User: This site asks a binder to satisfy exposed backbone groups along a strand and several loops while also covering aromatic side chains. How does a 63-residue minibinder manage both on this SCP domain-containing protein from Alphaproteobacteria?

Target: MKICTLIFALLAVSPSAYASDMAGELLAVHNAERSQVGAPALSWNDDLARDAQTWADHLATRGTFEHSTTGDGENLWMGSGGAFTPTQMAQAWADEKAKFKYGAFPDLSTDGNWANVGHYTQMIWNTTTDVGCAKATGRGWDILVCRYRAPGNVYGQKPY

Starting binder: MWAMKEALINREQYRESKKDALKEYREDLRKGGGRGSRRRALRKYRKALRFLRREYRKFLKSQ

Modelled complex:
């Protein structure tokens, strides 16, 4: 009877691998898309996340949907409360890639309207290094705010 | 519709975009050699500025 030798180091990895949080989910969606285009992985930025939380709370409290006056890049998502995971919310932005064509902003969409791909292009923008996001719930809605530094979607620049 | 998204350019993106449009215009002038080339460069630059003003106006109206 051969006894399998288990190393305790293998068990120590399990808690980290199962610790799913919103930051981990959102980074995974972003960095999966970035790897497909050869863009460096984003780092999570707690200052951006804190600013995002302030704005998300504002929108949830008021029941409004509008961009902030930040200088950072900003992606917004709003939908039925409790119906979507953070992964699904960011995937809705990433799915815009079906209309994406490579070029210089704003010539980034097969339909001639950059706004239809602008969330995706911000996610993969190679000179963006940092992301921070927050979610808020109010008035029956969930709202996701992501902030990006440096901002993407700048005229004449290519996303990668 | 159960989810909403809207892509806009903010003040910082607008400012950086104007710098890039001007840089492109200056580069076009350096490469060109005649009145036709300069006229095309200016037309392209004016078109870029019209686009940027239009997009930034959408942002301001959304505030």
């Amino acid at each position: 009877m051969k006894i399998c030798t288990l190393i305790f180091a293998l068990l120590a990895v399990s808690p980290s691998a199962y610790a799913s949080d919103m930051a981990g989910e959102l980074l995974a969606v972003h960095n999966a898309e970035r790897s497909q285009v050869g863009a460096p992985a984003l780092s999570w930025n707690d200052d951006l996340a804190r600013d995002a939380q302030t704005w998300a709370d504002h929108l949830a409290t008021r029941g409004t949907f509008e961009h902030s006056t930040t200088g950072d890049g900003e992606n917004l998502w709003m939908g039925s409360g409790g119906a979507f995971t953070p992964t699904q919310m960011a995937q809705a932005w990433a799915d815009e890639k079906a209309k994406f064509k490579y070029g210089a902003f704003p010539d980034l969409s097969t339909d001639g309207n950059w706004a239809n791909v602008g969330h995706y292009t911000q996610m993969i923008w190679n000179t963006t290094t940092d992301v921070g996001c927050a979610k808020a719930t109010g008035r029956g809605w969930d709202i996701l705010v992501c902030r990006y530094r440096a901002p993407g979607n700048v005229y004449g620049q290519k996303p990668y | 519709m159960w989810a909403m998204k809207e892509a806009l350019i903010n003040r910082e993106q607008y400012r950086e975009s104007k710098k890039d449009a001007l840089k492109e215009y200056r580069e076009d002038l350096r490469k060109g050699g005649g009145r036709g080339s300069r006229r095309r460069a200016l037309r392209k630059y004016r078109k870029a500025l019209r686009f940027l003003r239009r997009e930034y106006r959408k942002f301001l109206k959304s505030q």

Advisor: Every structure and effect on binding here is a model's prediction, untested by any assay. The binder's opening strand pairs with a target strand, the following loop crosses target His67 and Trp114, and two helices meet target Tyr155. Binder positions stop at 63, so every higher number belongs to the target. Each trial is compared with the parent, the best design up to that point.

User: What do W2K and A7P do?

Advisor: Predicted affinity increases greatly, and this becomes the parent. Pro7 keeps alanine's contacts with target Trp114, Ala115 and Gly118 and adds His119, perhaps also stiffening the loop. Lys2 lies against Trp77 and Phe84, and the strand shifts register: Met1 takes over Trp2's backbone bond to Ser80, and Ala3 replaces Met4 opposite Met78. Lys5 leaves its salt bridge with Glu96 and pairs with Leu76. Either change could drive the gain.

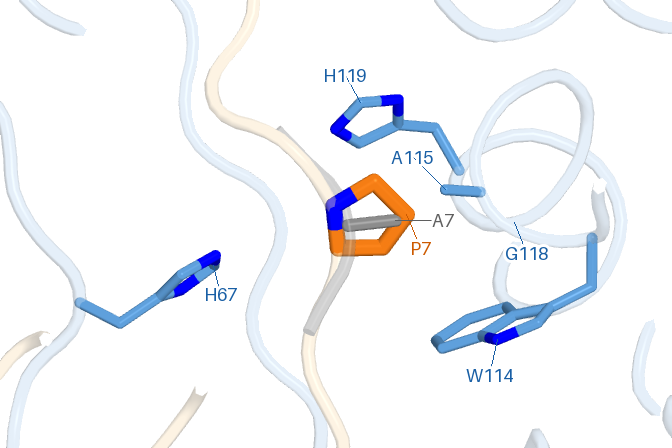
A7P beside target His67, Trp114, Ala115, Gly118 and His119, with the old side chain gray, the new orange and the target blue. Only one of the repeated predictions is pictured each time, with dashes for its possible hydrogen bonds; some don't hold up in repeat predictions, and the text doesn't count them.

User: What about K5R with Q63R?

Advisor: Predicted affinity is about the same, so the parent stays. Arg5 keeps lysine's backbone bonds and forms a salt bridge with target Glu66, while Arg63 rests on Thr69, which glutamine only grazes. Extra contacts need not bring a net gain.

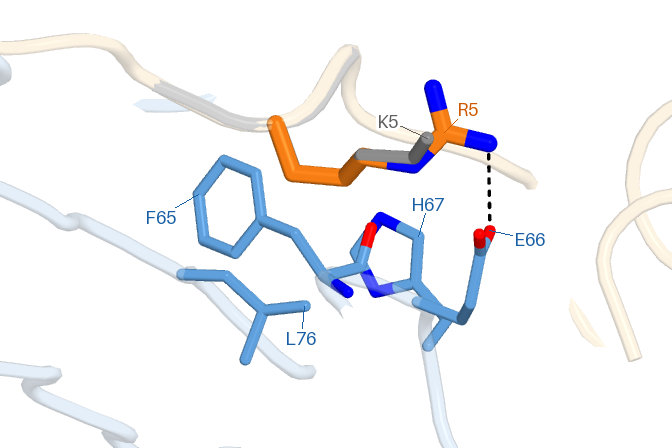
K5R beside target Phe65, Glu66, His67 and Leu76.

User: And S17F with Q63L?

Advisor: The pair is predicted to weaken binding sharply. Ser17 hydrogen-bonds to the backbone of target Tyr155, which a phenylalanine side chain cannot do, while Gln63 has little contact to lose. The variant cannot be placed reliably, so this explanation is an inference.

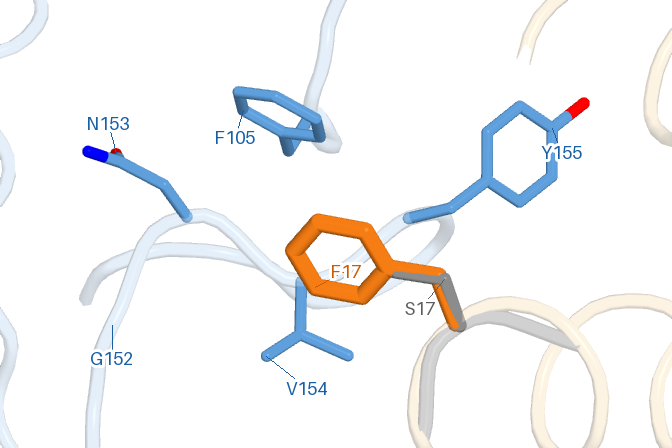
S17F overlaid on the parent's pose, near target Phe105, Val154 and Tyr155.

User: How do P7Y and A48F fare?

Advisor: By the model, this design is far less likely to bind, and its placement is uncertain. In the parent, Pro7 sits against target Trp114 and Gly118, and Ala48 against Tyr155. Large rings may crowd either spot.

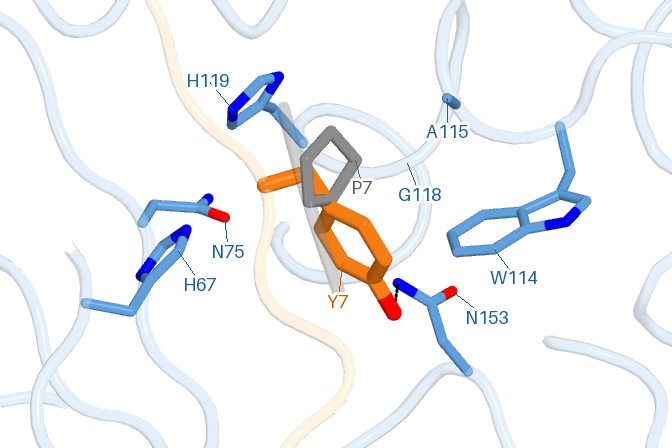
P7Y near target His67, Trp114, Gly118 and His119.

User: What happens with Q13E and A48L?

Advisor: Predicted affinity decreases steeply, leaving no dependable structure. Gln13 hydrogen-bonds to the backbone of target Gly152, probably as a donor, a role charged glutamate cannot fill. Leucine may also be too large for Ala48's place against Tyr155.

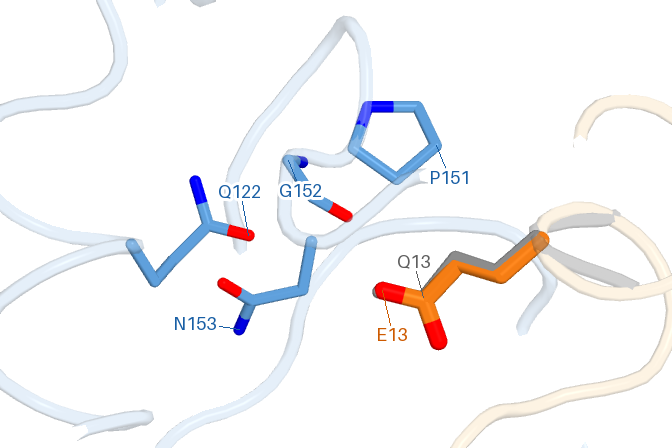
Q13E overlaid on the parent's pose, near target Gln122, Pro151, Gly152 and Asn153.

User: And K5E with F51Q?

Advisor: Predicted affinity decreases. Glu5 keeps its main-chain bonds but loses lysine's hydrogen bond to target Phe65 and its contact with Glu66, a like charge. Phe51 nestles among Phe105, Pro106, Trp114 and Tyr155, whereas glutamine merely brushes Pro106. Both losses plausibly matter.

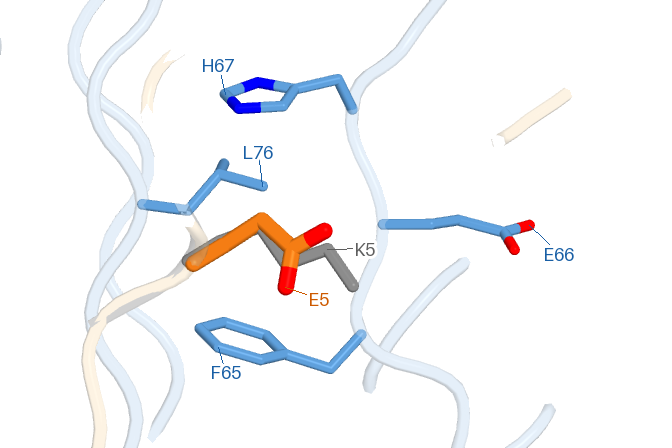
K5E beside target Phe65, Glu66, His67 and Leu76.

User: What comes of M1K and I9K?

Advisor: They are predicted to weaken binding greatly. Met1 covers target Trp141, and Ile9 covers Phe105 and Trp114. Charged ends may suit these nonpolar surfaces poorly, though there is no trustworthy pose to inspect.

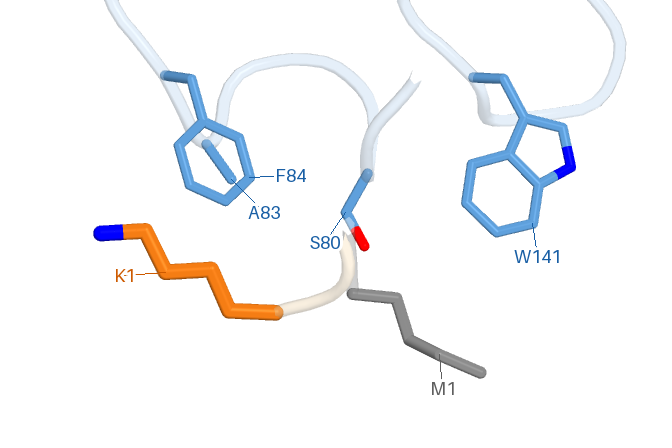
M1K near target Ser80, Ala83, Phe84 and Trp141.

User: How about N10E with S62I?

Advisor: Predicted affinity decreases sharply. Asn10 hydrogen-bonds to the backbone of target Thr70, Gly71 and Asp72, while glutamate only leans on Gly71. Ile62 reaches His67 where serine skims Glu66, apparently without making up for the lost bonds.

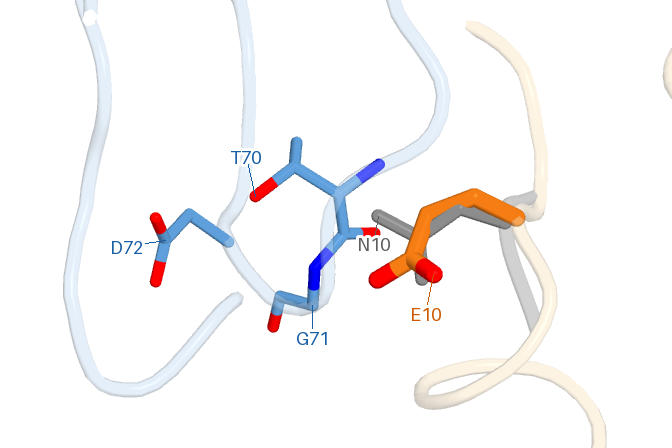
N10E beside target Thr70, Gly71 and Asp72.

User: And K5Q with F51Q?

Advisor: The model makes this variant far less likely to bind and cannot settle its position. Phe51's aromatic packing is presumably lost again, along with Lys5's charge. The contacts do not explain why Gln5 fares worse than Glu5.

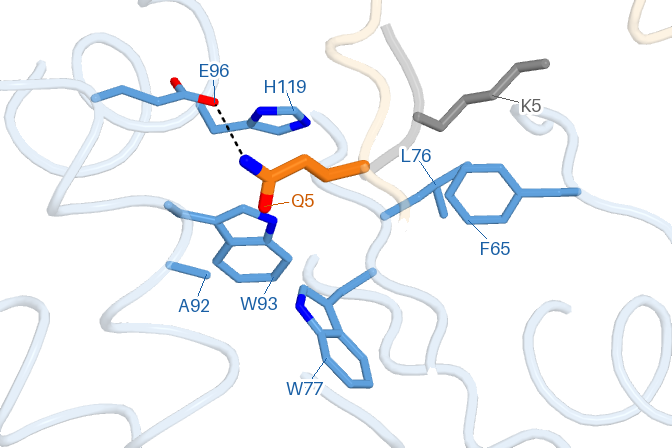
K5Q near target Phe65, Leu76, Trp93, Glu96 and His119.

User: What do A3V and N10S do?

Advisor: They are predicted to weaken binding. Val3 keeps alanine's backbone pairing and adds packing against target Phe65 and Met78. Ser10 still bonds to Gly71 but loses Thr70 and Asp72, suggesting it is too short to span that loop.

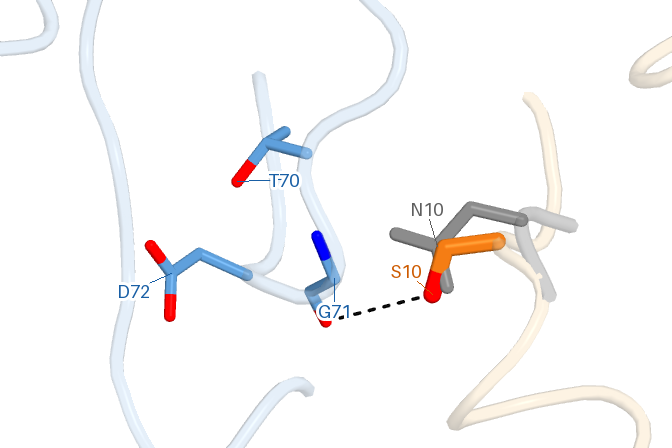
N10S beside target Thr70, Gly71 and Asp72.

User: What about E16L with L52F?

Advisor: Predicted affinity decreases greatly. Leu16 loses glutamate's faint contact with target Val154. Phe52 meets Tyr155 as leucine does, but Ala21 comes off that ring and Lys5 off His67, so the added bulk may disturb the fit.

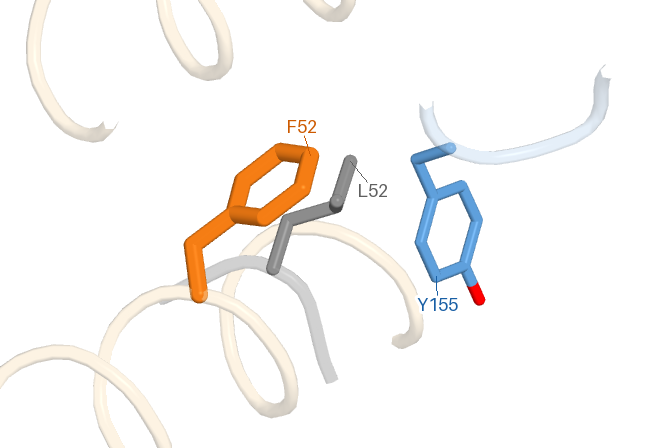
L52F beside target Tyr155.

User: And P7A with S17N?

Advisor: This pair is predicted to weaken binding substantially. Ala7 loses proline's contacts with target Gly118 and His119, and Asn17 keeps the hydrogen bond to Tyr155 without serine's packing. The binder shifts and its strand slips toward the starting register despite Lys2, hinting that proline helps hold the newer one.

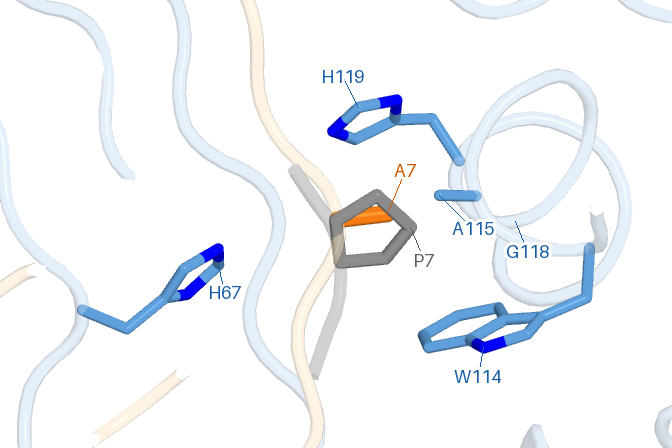
P7A beside target His67, Trp114, Ala115, Gly118 and His119.

User: How do N10H and E24K fare?

Advisor: By the model, the design is much less likely to bind. His10 trades asparagine's hydrogen bonds for packing against target Thr70 and Glu74, while Lys24 meets Gly156 instead of grazing Tyr155. Lys5 also loses its pairing with Leu76, suggesting a wider disturbance.

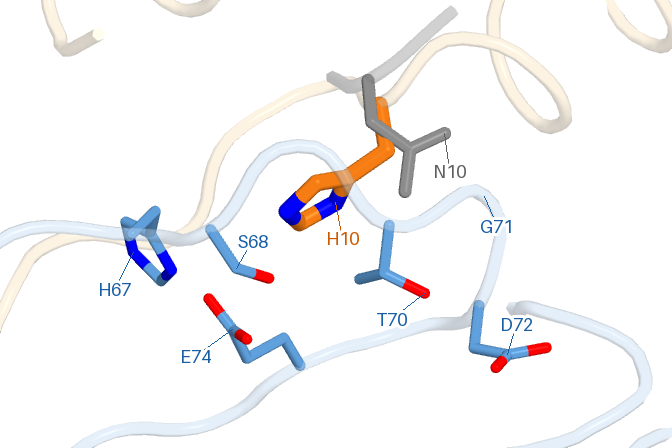
N10H near target Thr70, Gly71, Asp72 and Glu74.

User: What happens with A3P and Q13D?

Advisor: Predicted affinity decreases steeply, and no reliable pose emerges. Ala3 pairs with the backbone of target Met78, and proline lacks the amide hydrogen used in strand pairing. Aspartate probably also forfeits Gln13's bond to Gly152.

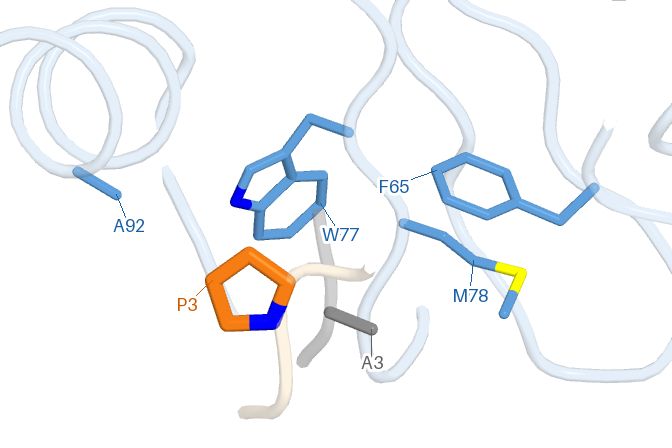
A3P near target Phe65, Trp77, Met78 and Ala92.

User: And E55D with Q63P?

Advisor: They are predicted to weaken binding severely. Glu55 lies against target Trp114 and hydrogen-bonds to it, so the shorter aspartate may fall out of reach. Gln63 makes only glancing contacts, but with the pose uncertain, proline could contribute too.

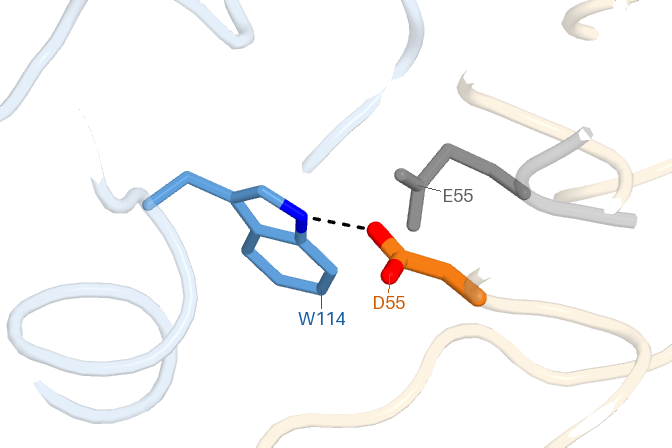
E55D beside target Trp114.

User: What about K5R with L8M?

Advisor: Predicted affinity increases, and both changes join the parent. Arg5 keeps lysine's hydrogen bonds to target Phe65, Leu76 and His119, and Met8 rests on His67 as leucine does. The contacts reveal no clear cause. Since K5R makes little difference alongside Q63R, flexible methionine may fit the histidine better, but no trial isolates it.

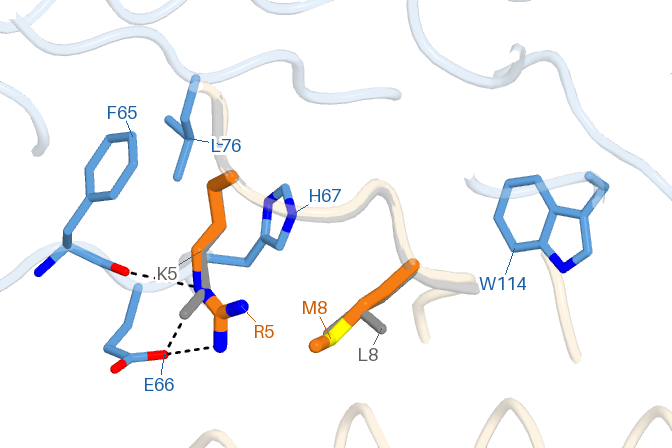
K5R and L8M near target Phe65, Glu66, His67, Leu76 and Trp114.

User: And R5Q with M8F?

Advisor: Predicted affinity decreases sharply from the new parent's. Gln5 preserves the hydrogen bonds but loses arginine's charge and its packing against target His67. Phe8 still touches His67, though a rigid ring may adapt to it less well than methionine.

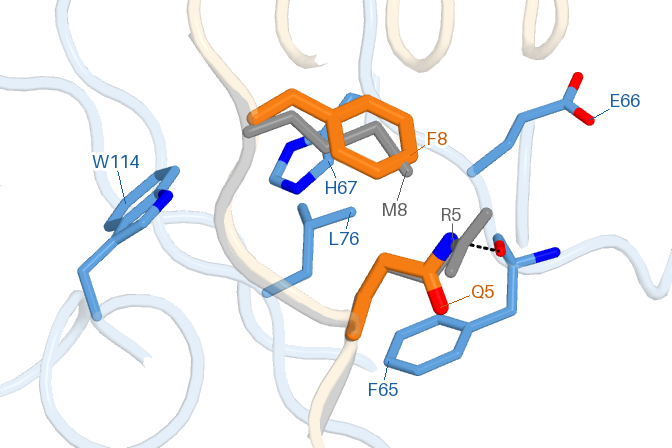
R5Q and M8F near target Phe65, Glu66, His67, Leu76 and Trp114.

User: What do M4N and S62K do?

Advisor: The model finds this design less likely to bind. Met4 lies against target Ala92 and Trp93; asparagine gives up Ala92, touches His119 and hydrogen-bonds to Trp93. Lys62 turns serine's marginal contact with Glu66 into a salt bridge. These polar gains may not repay the loss of methionine's hydrophobic packing.

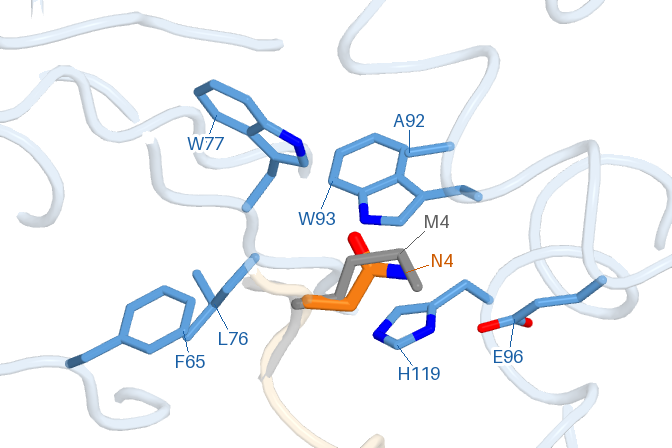
M4N near target Phe65, Ala92, Trp93 and His119.

User: How about N10H with E16L?

Advisor: The pair is predicted to weaken binding. His10 bonds to target Asp72 but loses Thr70 and Gly71, while Leu16 contacts Val154 more fully than glutamate. Each change fares worse with its earlier partner, suggesting that E24K and L52F carry costs of their own.

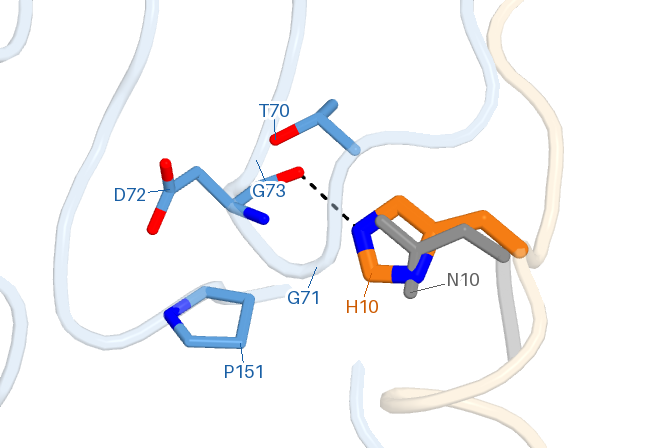
N10H near target Thr70, Gly71, Asp72, Gly73 and Pro151.

User: Which design is best overall, and what does this target want?

Advisor: The best carries W2K, K5R, A7P and L8M, and its predicted affinity is far above that of the start.

Final binder: MKAMREPMINREQYRESKKDALKEYREDLRKGGGRGSRRRALRKYRKALRFLRREYRKFLKSQ

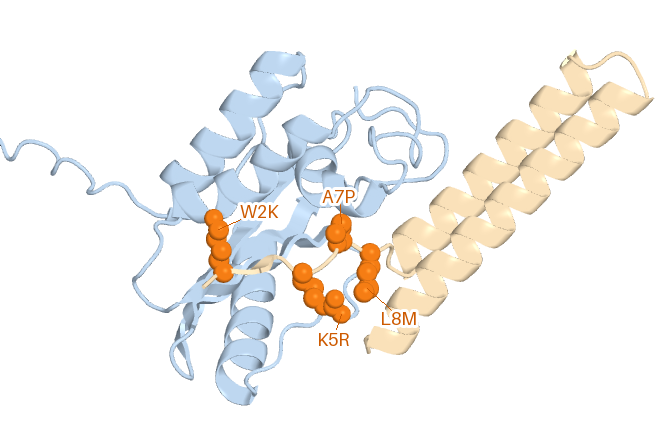
The final complex, with the target pale blue, the binder pale orange and side chains that differ from the start as orange spheres.

Because the changes come in pairs, preferences at single positions are inferred. The predictions favor an opening strand paired with target Ser80, Met78 and Leu76, with Lys2 against Trp77 and Phe84 and nonpolar side chains at binder positions 1 and 4. In the loop they favor a long cationic residue at 5, proline at 7, methionine at 8 and a hydrophobe at 9.

They also favor Asn10, Gln13 and Ser17 for hydrogen bonds to the target's backbone, Ala48 and Leu52 against target Tyr155, and an aromatic ring at 51 and glutamate at 55 against target Trp114. They disfavor extra bulk around Tyr155, proline within the strand, acids in place of the amides at 10 and 13, and polar groups in place of hydrophobic packing.